Side-chain substitutions in a minibinder against a DUF306 domain-containing protein

An arginine in a loop of the target, a DUF306 domain-containing protein from Gammaproteobacteria, stood out at this site, surrounded by residues from the binder's second helix and tail. Nearby, a helical stretch of the target presented phenylalanine and methionine to the binder's first helix.

Target sequence: MTHKRHYFWLAATIGLLASAYLNAQGEDSSPLENTSWQLVEIKSSSGAVQRPGNPENYLLRFRLNGRAQITADCNEAGATWDHEGNSLRLTELVTTRKLCVAPSLFNFFIMHLQNTRQVELGTERLTLSAENRMAELIFEPYVFTPSF

Starting minibinder, 85 residues: DEEEREEREELLEELFELLFLLNRVYEKFQEKAENVSPEERKKLEKEWDKVSPIFYDRFNEIRKKLRELGGDPDDSPFIYRYEDE

Modelled complex:
């Protein structure tokens, strides 16, 4: 008499646990991870549009482990990003608040980032929207240009 | 709940109105800081550091009320950092 029945139950149990573990790891991945974006415009619900003179001064970078790196004119900020489906939140936002040289979108950029609730990821465009669509942040991909 | 939804909408409107006011105050500081001595600019930066927390504290107060009304667990307070901190 062999104990092959015992191996059958153990193998089935291990297989089920491994599948659950692998699925959980896959769910942590986001297409935003390791992407970088520069601001093209801020559009309010009233139809007003604000455009940065230099988009490279207004960056949103989605780092590993839910870290966001933010450049806001002469200021730097960090946050935690959380993305599920069409939902995006930037929480625990911490920023410097230096007095930048005019003109500056610093205050608008930071406040709208903090109020973001929805995201639309396109091929060449990222759109962040506030709850009730009071404002939209429109980005294009940020292309890092190495300095020589 | 319709009553809660209306109260949330009022708070969100207040939040955005406060943002526009903050930006107007910020722009006034920027105008004053243009073409001034380094000493006068440093004075203006210190005054800005005294004024700006008033706005950010009010933002955090409004966001706390929104969290209580909507039960939104992701509405963390706005946290800010000085270079000297």
């Amino acid at each position: 008499m062999t104990h092959k029945r015992h191996y059958f139950w153990l193998a089935a149990t291990i297989g089920l646990l491994a599948s659950a573990y692998l699925n959980a790891q896959g769910e942590d991945s986001s297409p935003l991870e390791n992407t970088s974006w520069q601001l093209v415009e801020i559009k309010s619900s009233s139809g007003a549009v604000q455009r940065p003179g230099n988009p490279e001064n207004y960056l949103l970078r989605f780092r590993l482990n839910g870290r966001a790196q933010i450049t806001a004119d002469c200021n730097e900020a960090g946050a935690t990003w959380d993305h599920e489906g069409n939902s995006l939140r930037l929480t625990e936002l911490v920023t410097t608040r230096k007095l930048c040289v005019a003109p500056s979108l610093f205050n608008f950029f930071i406040m709208h980032l903090q109020n973001t609730r929805q995201v639309e990821l396109g091929t060449e465009r990222l759109t962040l929207s506030a709850e009730n669509r009071m404002a939209e942040l429109i980005f294009e991909p940020y292309v890092f240009t190495p300095s020589f | 709940d319709e009553e809660e939804r209306e109260e949330r909408e009022e708070l969100l409107e207040e939040l955005f109105e406060l943002l526009f006011l903050l930006n107007r105050v910020y722009e006034k500081f920027q105008e004053k800081a243009e073409n001034v001595s380094p000493e006068e600019r440093k004075k203006l930066e210190k005054e800005w550091d005294k004024v700006s927390p008033i706005f950010y504290d009010r933002f955090n107060e409004i966001r706390k009320k929104l969290r209580e009304l909507g039960g939104d667990p992701d509405d963390s307070p706005f946290i800010y950092r000085y270079e000297d901190e």

All structures and outcomes described here were computed, and none was measured in an experiment. Each trial altered the parent sequence, meaning the best binder up to that point, and was compared with it.

Trial 1 put alanine in place of Leu12, in the binder's first helix, and came out behind in the prediction. The leucine had only grazed target Asn132 and Met134, yet the variant could not be placed reliably on the target. Such light contacts did not explain the loss.

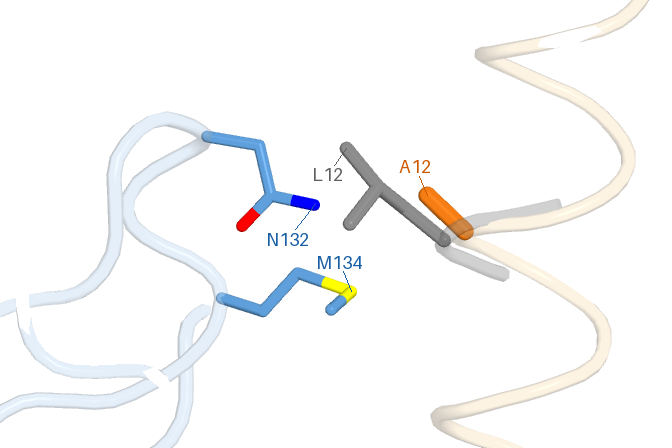
Alanine in place of Leu12 near target Asn132 and Met134, with the old side chain gray, the new one orange and target residues blue. Dashes in these pictures mark polar contacts in a single prediction; some don't hold up in repeat predictions, and the text doesn't count them.

In trial 2, with tyrosine in place of Phe16 in the first helix, the modelled interface improved greatly. The ring still lay against target His112 and Met134, and a hydrogen bond formed to target Asn115. The hydroxyl probably added a polar anchor without sacrificing packing. Binder Asn23 and Ile79 also gained hydrogen bonds, and this variant became the parent sequence.

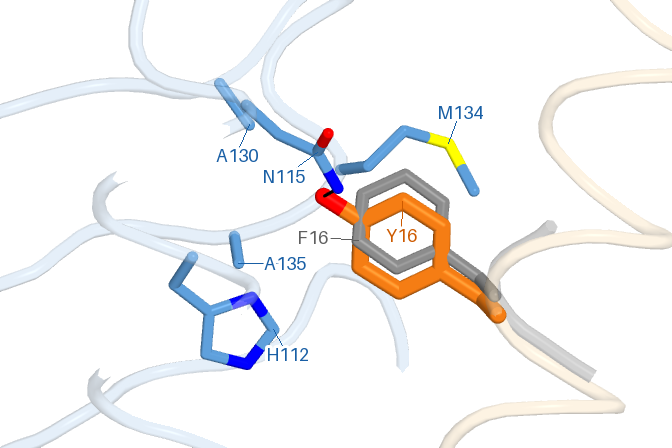
Tyrosine in place of Phe16, with target His112, Asn115 and Met134.

Glutamine in place of the neighbouring Leu15, in trial 3, was predicted to be very harmful. The leucine had merely brushed target Asn115, but the variant had no dependable binding arrangement. Leucine may have supported the binder's own hydrophobic packing, since its target contact offered little explanation.

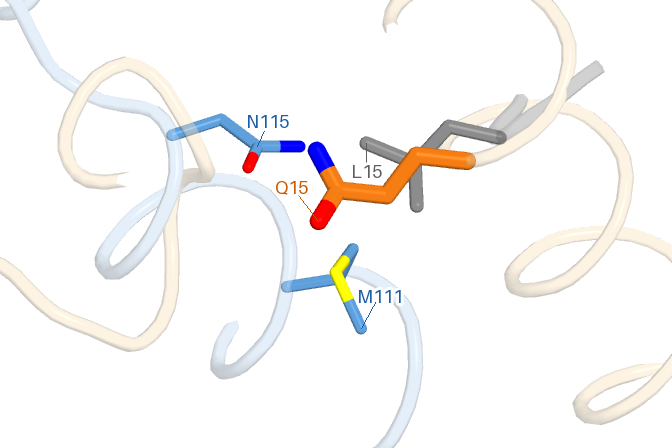
Glutamine in place of Leu15, overlaid on the parent's pose beside target Met111 and Asn115.

Trial 4 combined alanine in place of Glu45 with tyrosine in place of Phe59, both in the second helix, and came out behind in the prediction. Alanine kept little of the glutamate's contact with target Leu99. Tyr59 stayed on target Met111 and added hydrogen bonds to target Gln114 and Asn115, while binder Tyr16 lost its bond to that asparagine. The tyrosines may have competed, but neither substitution was tested alone.

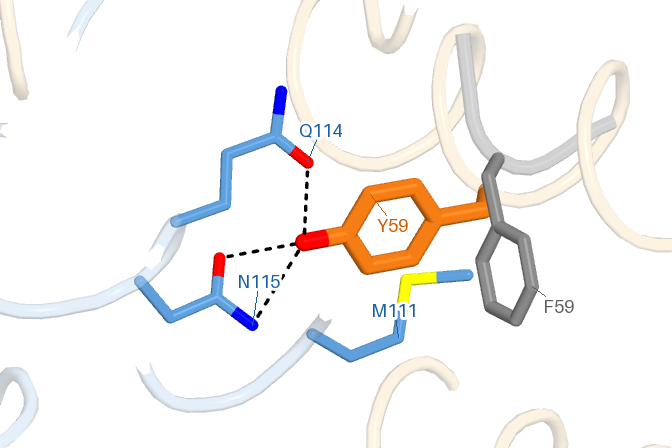
Tyrosine in place of Phe59, with target Met111, Gln114 and Asn115.

With valine in place of Leu22 in the first helix and lysine in place of Arg63 in the second, the modelled interface deteriorated sharply in trial 5. Valine scarcely reached target Asn107, where leucine had rested. Lysine kept the hydrogen bond to target Asn115 and stayed near the like-charged target Arg117, but lost the packing against target Gln114. Either shortening could have been responsible.

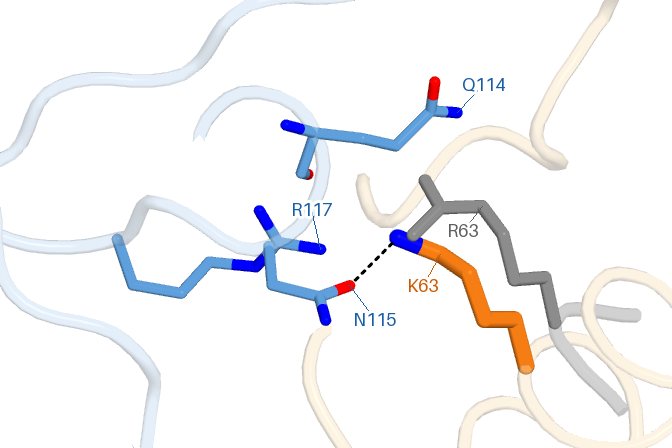
Lysine in place of Arg63, with target Gln114, Asn115 and Arg117.

Trial 6 placed aspartate in place of Glu9 and serine in place of Tyr26, both in the first helix, and came out far behind in the prediction. No trustworthy complex emerged. Glu9 had hardly met target Asn132, whereas Tyr26 had lain against target Leu99 and hydrogen-bonded to the backbone of target Lys98 and Cys100. The tyrosine seemed the likelier loss, though the pair could not establish that.

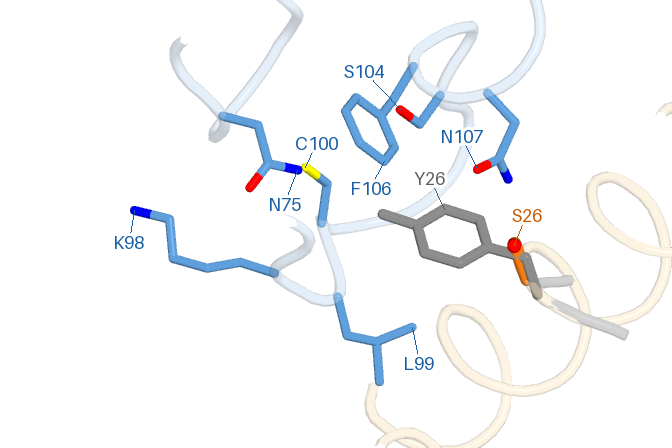
Serine in place of Tyr26, overlaid on the parent's pose beside target Lys98, Leu99 and Cys100.

Serine in place of Tyr16, in trial 7, was predicted to be strongly harmful. The packing against target His112 and Met134 and the bond to target Asn115 disappeared, with no lasting contact to replace them. A hydroxyl apparently helped here only when a ring carried it to the target.

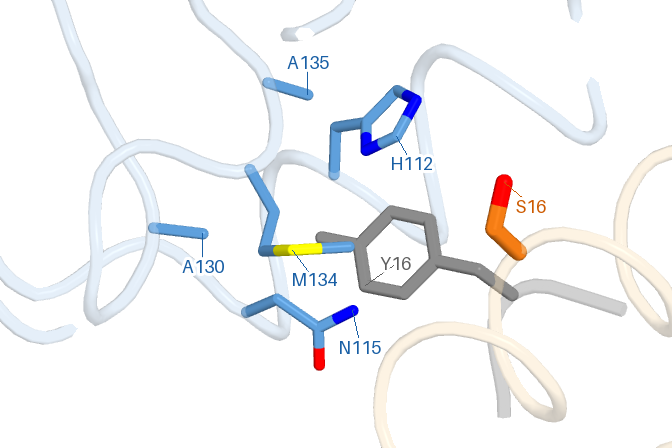
Serine in place of Tyr16, with target His112, Asn115 and Met134.

In trial 8, valine in place of Leu19 in the first helix made the modelled interface deteriorate. Valine retained target Phe108 and Met111 but no longer reached target Asn107, and binder Tyr16 and Asn23 lost their hydrogen bonds. Leucine's extra length probably seated the helix better.

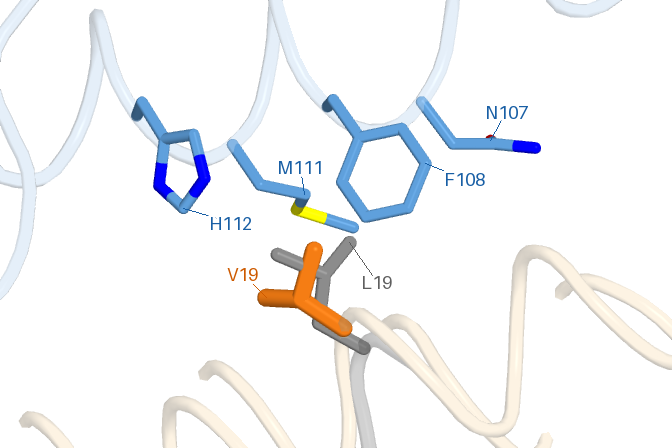
Valine in place of Leu19, with target Asn107, Phe108 and Met111.

Trial 9, serine in place of Glu45, came out behind in the prediction. The binder adopted a different pose, in which this position left target Leu99 for target Ser45, Ser46 and the backbone of Met134. Its new hydrogen bonds therefore belonged to another arrangement and did not reinforce the original one.

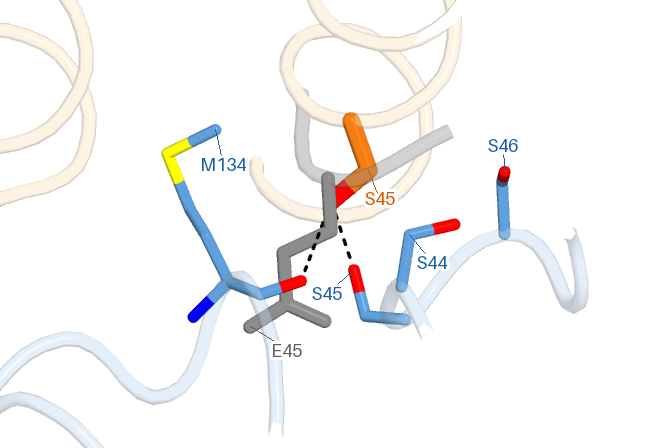
Serine in place of Glu45, with the parent overlaid on the new pose near target Ser45, Ser46 and Met134.

Valine in place of Glu45 was predicted to be very harmful in trial 10. The contact with target Leu99 was lost and no stable one replaced it. Valine is short and branches close to the backbone, so it may have both lacked reach and unsettled the helix.

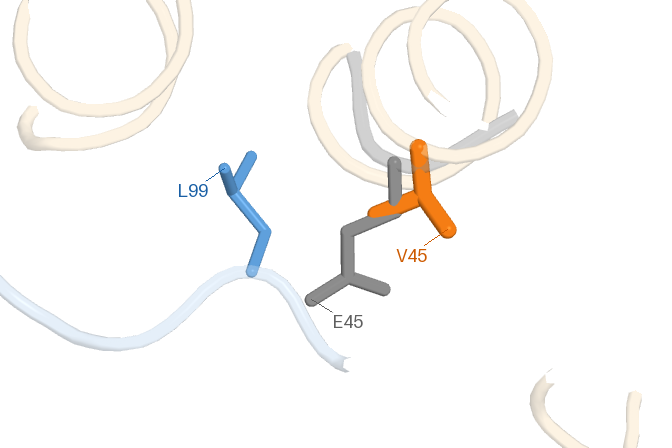
Valine in place of Glu45, with target Leu99.

Trial 11 put tyrosine in place of Phe78, in the binder's tail loop, and the modelled interface deteriorated. Phenylalanine had nestled among target Leu93, Thr95, Ile110 and Gln114, whereas tyrosine only skimmed Leu93 and Gln114. Binder Ile79 also lost its backbone hydrogen bond to target Leu93. The pocket seemed to lack room for the hydroxyl.

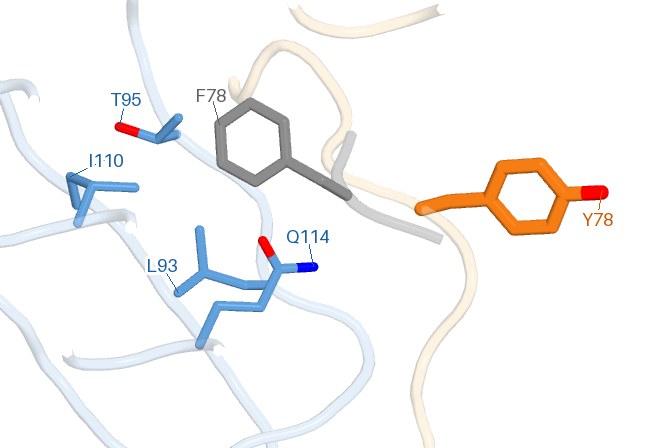
Tyrosine in place of Phe78, with target Leu93, Thr95, Ile110 and Gln114.

Tryptophan in place of Tyr26, in trial 12, came out far behind in the prediction. The variant found no convincing position on the target. The bulkier ring, lacking a hydroxyl, probably could not reproduce tyrosine's bonds to the backbone of target Lys98 and Cys100.

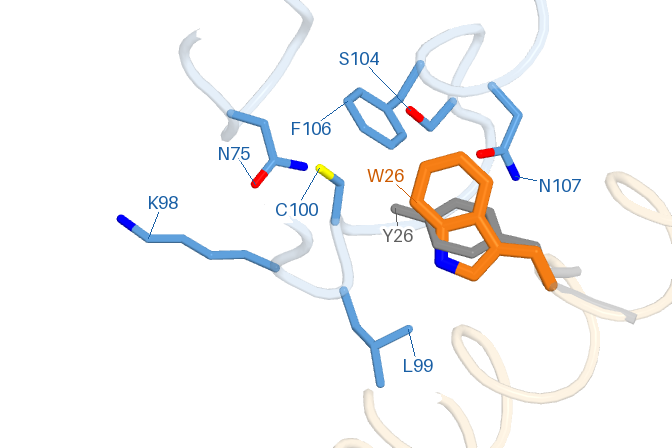
Tryptophan in place of Tyr26, with target Lys98, Leu99 and Cys100.

In trial 13, valine in place of Phe78 was predicted to be helpful. Valine kept target Leu93 and Gln114 while giving up Thr95 and Ile110. Elsewhere, binder Leu15, Trp48 and Asp72 gained packing against target Met111, Leu99 and Arg89, respectively. A smaller hydrophobic group may have let the binder settle better, consistent with the setback from tyrosine. Val78 joined Tyr16 in the parent sequence.

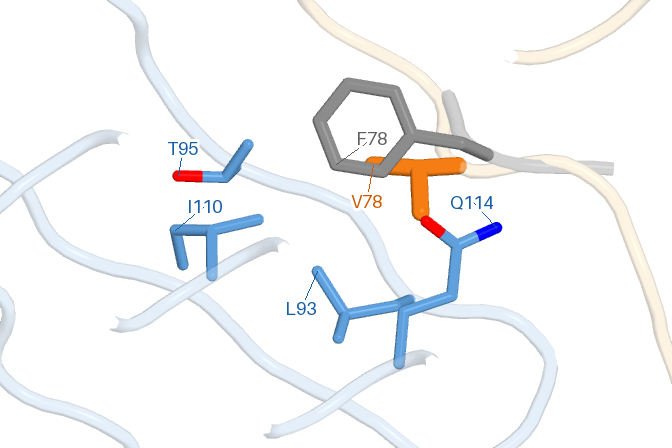
Valine in place of Phe78, with target Leu93, Thr95, Ile110 and Gln114.

Trial 14, glutamine in place of Glu45, came out about level in the prediction. In this parent the glutamate only brushed target Leu99. Glutamine hydrogen-bonded to the backbone of target Arg97 and Leu99 and leaned on target Lys98, but contacts lost by binder Leu15, Tyr82 and Glu83 may have offset those gains. Glu45 was retained.

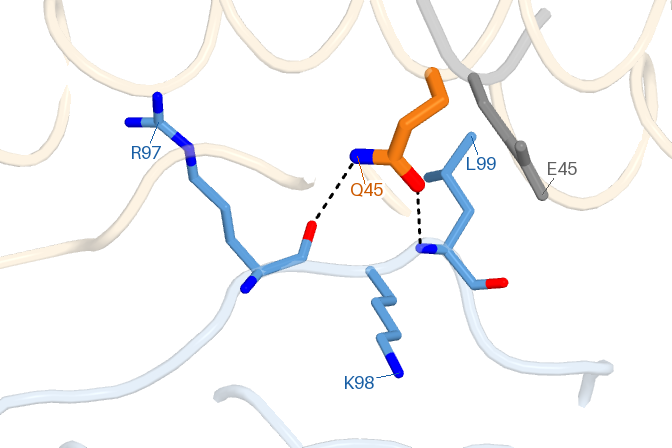
Glutamine in place of Glu45, with target Arg97, Lys98 and Leu99.

Trial 15 put glutamine in place of Leu15, now alongside Val78, and the modelled interface deteriorated severely. The leucine had come to rest against target Met111, and the variant again could not be positioned with confidence. A polar amide seemed a poor replacement beside methionine.

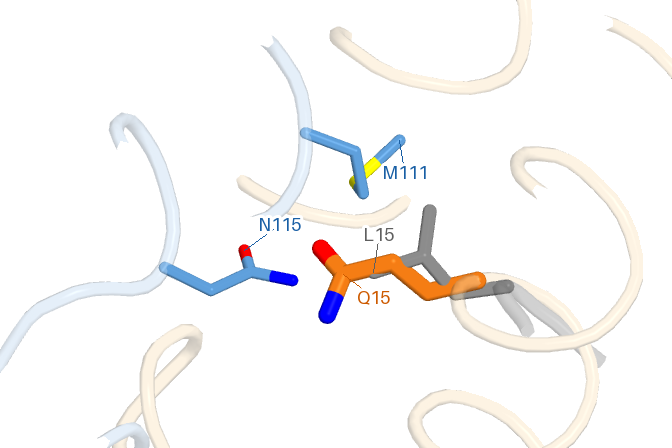
Glutamine in place of Leu15, overlaid on the parent's pose beside target Met111 and Asn115.

Lysine in place of Leu15 together with phenylalanine in place of Leu22, in trial 16, was predicted to be highly harmful. Lysine traded packing against target Met111 for a hydrogen bond to target Asn115, and binder Arg63 lost its own bond there. Phenylalanine maintained contact with target Asn107, while binder Trp48 and Tyr56 lost contacts with target Arg97. The result fitted a hydrophobic preference at position 15, although Phe22 could have contributed.

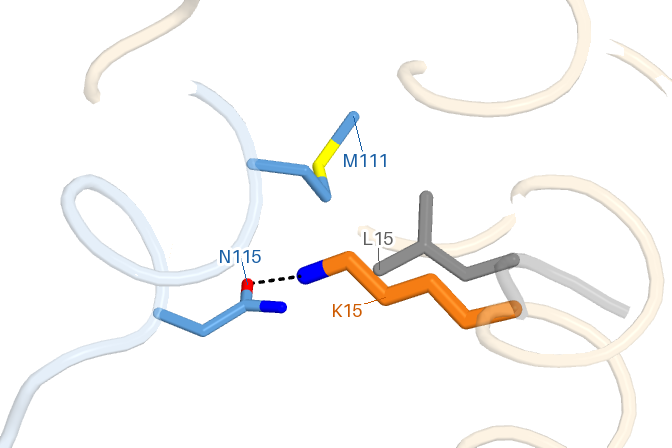
Lysine in place of Leu15, with target Met111 and Asn115.

In trial 17, lysine in place of Arg81 in the tail was predicted to be harmless, with no clear gain. Lysine preserved the packing against target Val94 and the backbone pairing with target Thr95, though not that with target Arg97. Much of this position's role lay in its backbone, which probably explained the tolerance. The parent sequence kept Arg81.

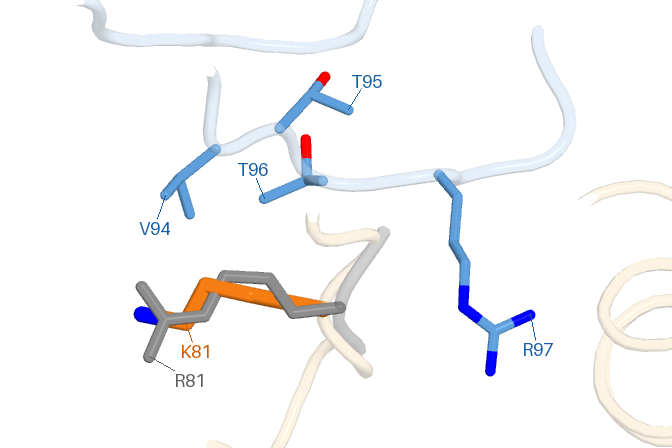
Lysine in place of Arg81, with target Val94, Thr95 and Arg97.

Trial 18 paired aspartate in place of Asn23, in the first helix, with asparagine in place of Asp75, in the tail, and came out ahead in the prediction. Position 23 lay against target Phe108 as before. Position 75 exchanged a salt bridge with target Arg117 for a hydrogen bond to target Gln114. That bond may have suited the tail better, but neither substitution could be credited alone. Both were carried forward.

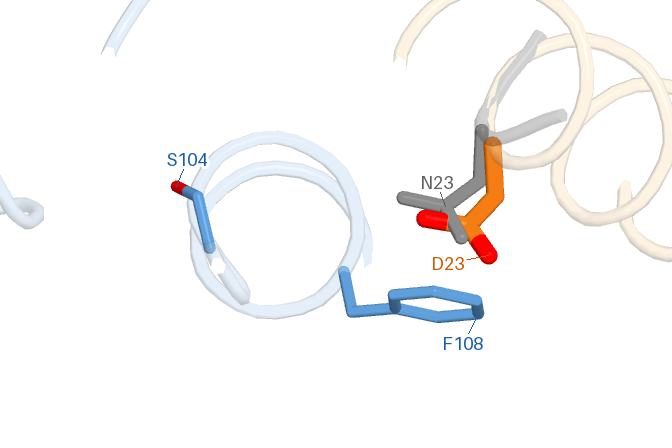
Aspartate in place of Asn23, with target Ser104 and Phe108.

The best design overall carried Tyr16, Asp23, Asn75 and Val78. It came out far ahead of the starting binder in the prediction, with a confidently modelled interface.

Final sequence: DEEEREEREELLEELYELLFLLDRVYEKFQEKAENVSPEERKKLEKEWDKVSPIFYDRFNEIRKKLRELGGDPDNSPVIYRYEDE

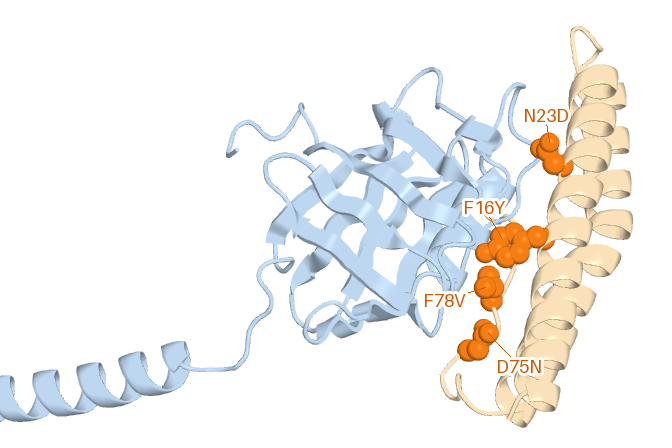
The final complex, with the target pale blue, the binder pale orange and the side chains that differ from the start as orange spheres.

Against the target's helical stretch, the predictions favored tyrosine at binder position 16, packing against target His112 and Met134 while bonding to Asn115, with leucines around it at 12, 15 and 19. Leu22 also stayed, though it was only varied in pairs. At the target loop from Arg97 to Cys100, they favored binder Tyr26 for its backbone hydrogen bonds and a long polar side chain, glutamate or glutamine, at 45. Binder Trp48, Ser52, Tyr56, Tyr80 and Tyr82 surrounded target Arg97 but were never varied.

In the binder's tail, the predictions favored a compact hydrophobic residue at 78, beside the backbone pairing made by 79 and 81, and accepted arginine or lysine at 81. Asn75 was favored in combination with Asp23. They argued against shortening the first helix's interface leucines, polar residues at 15, serine at 16, tryptophan at 26, short side chains at 45 and tyrosine at 78.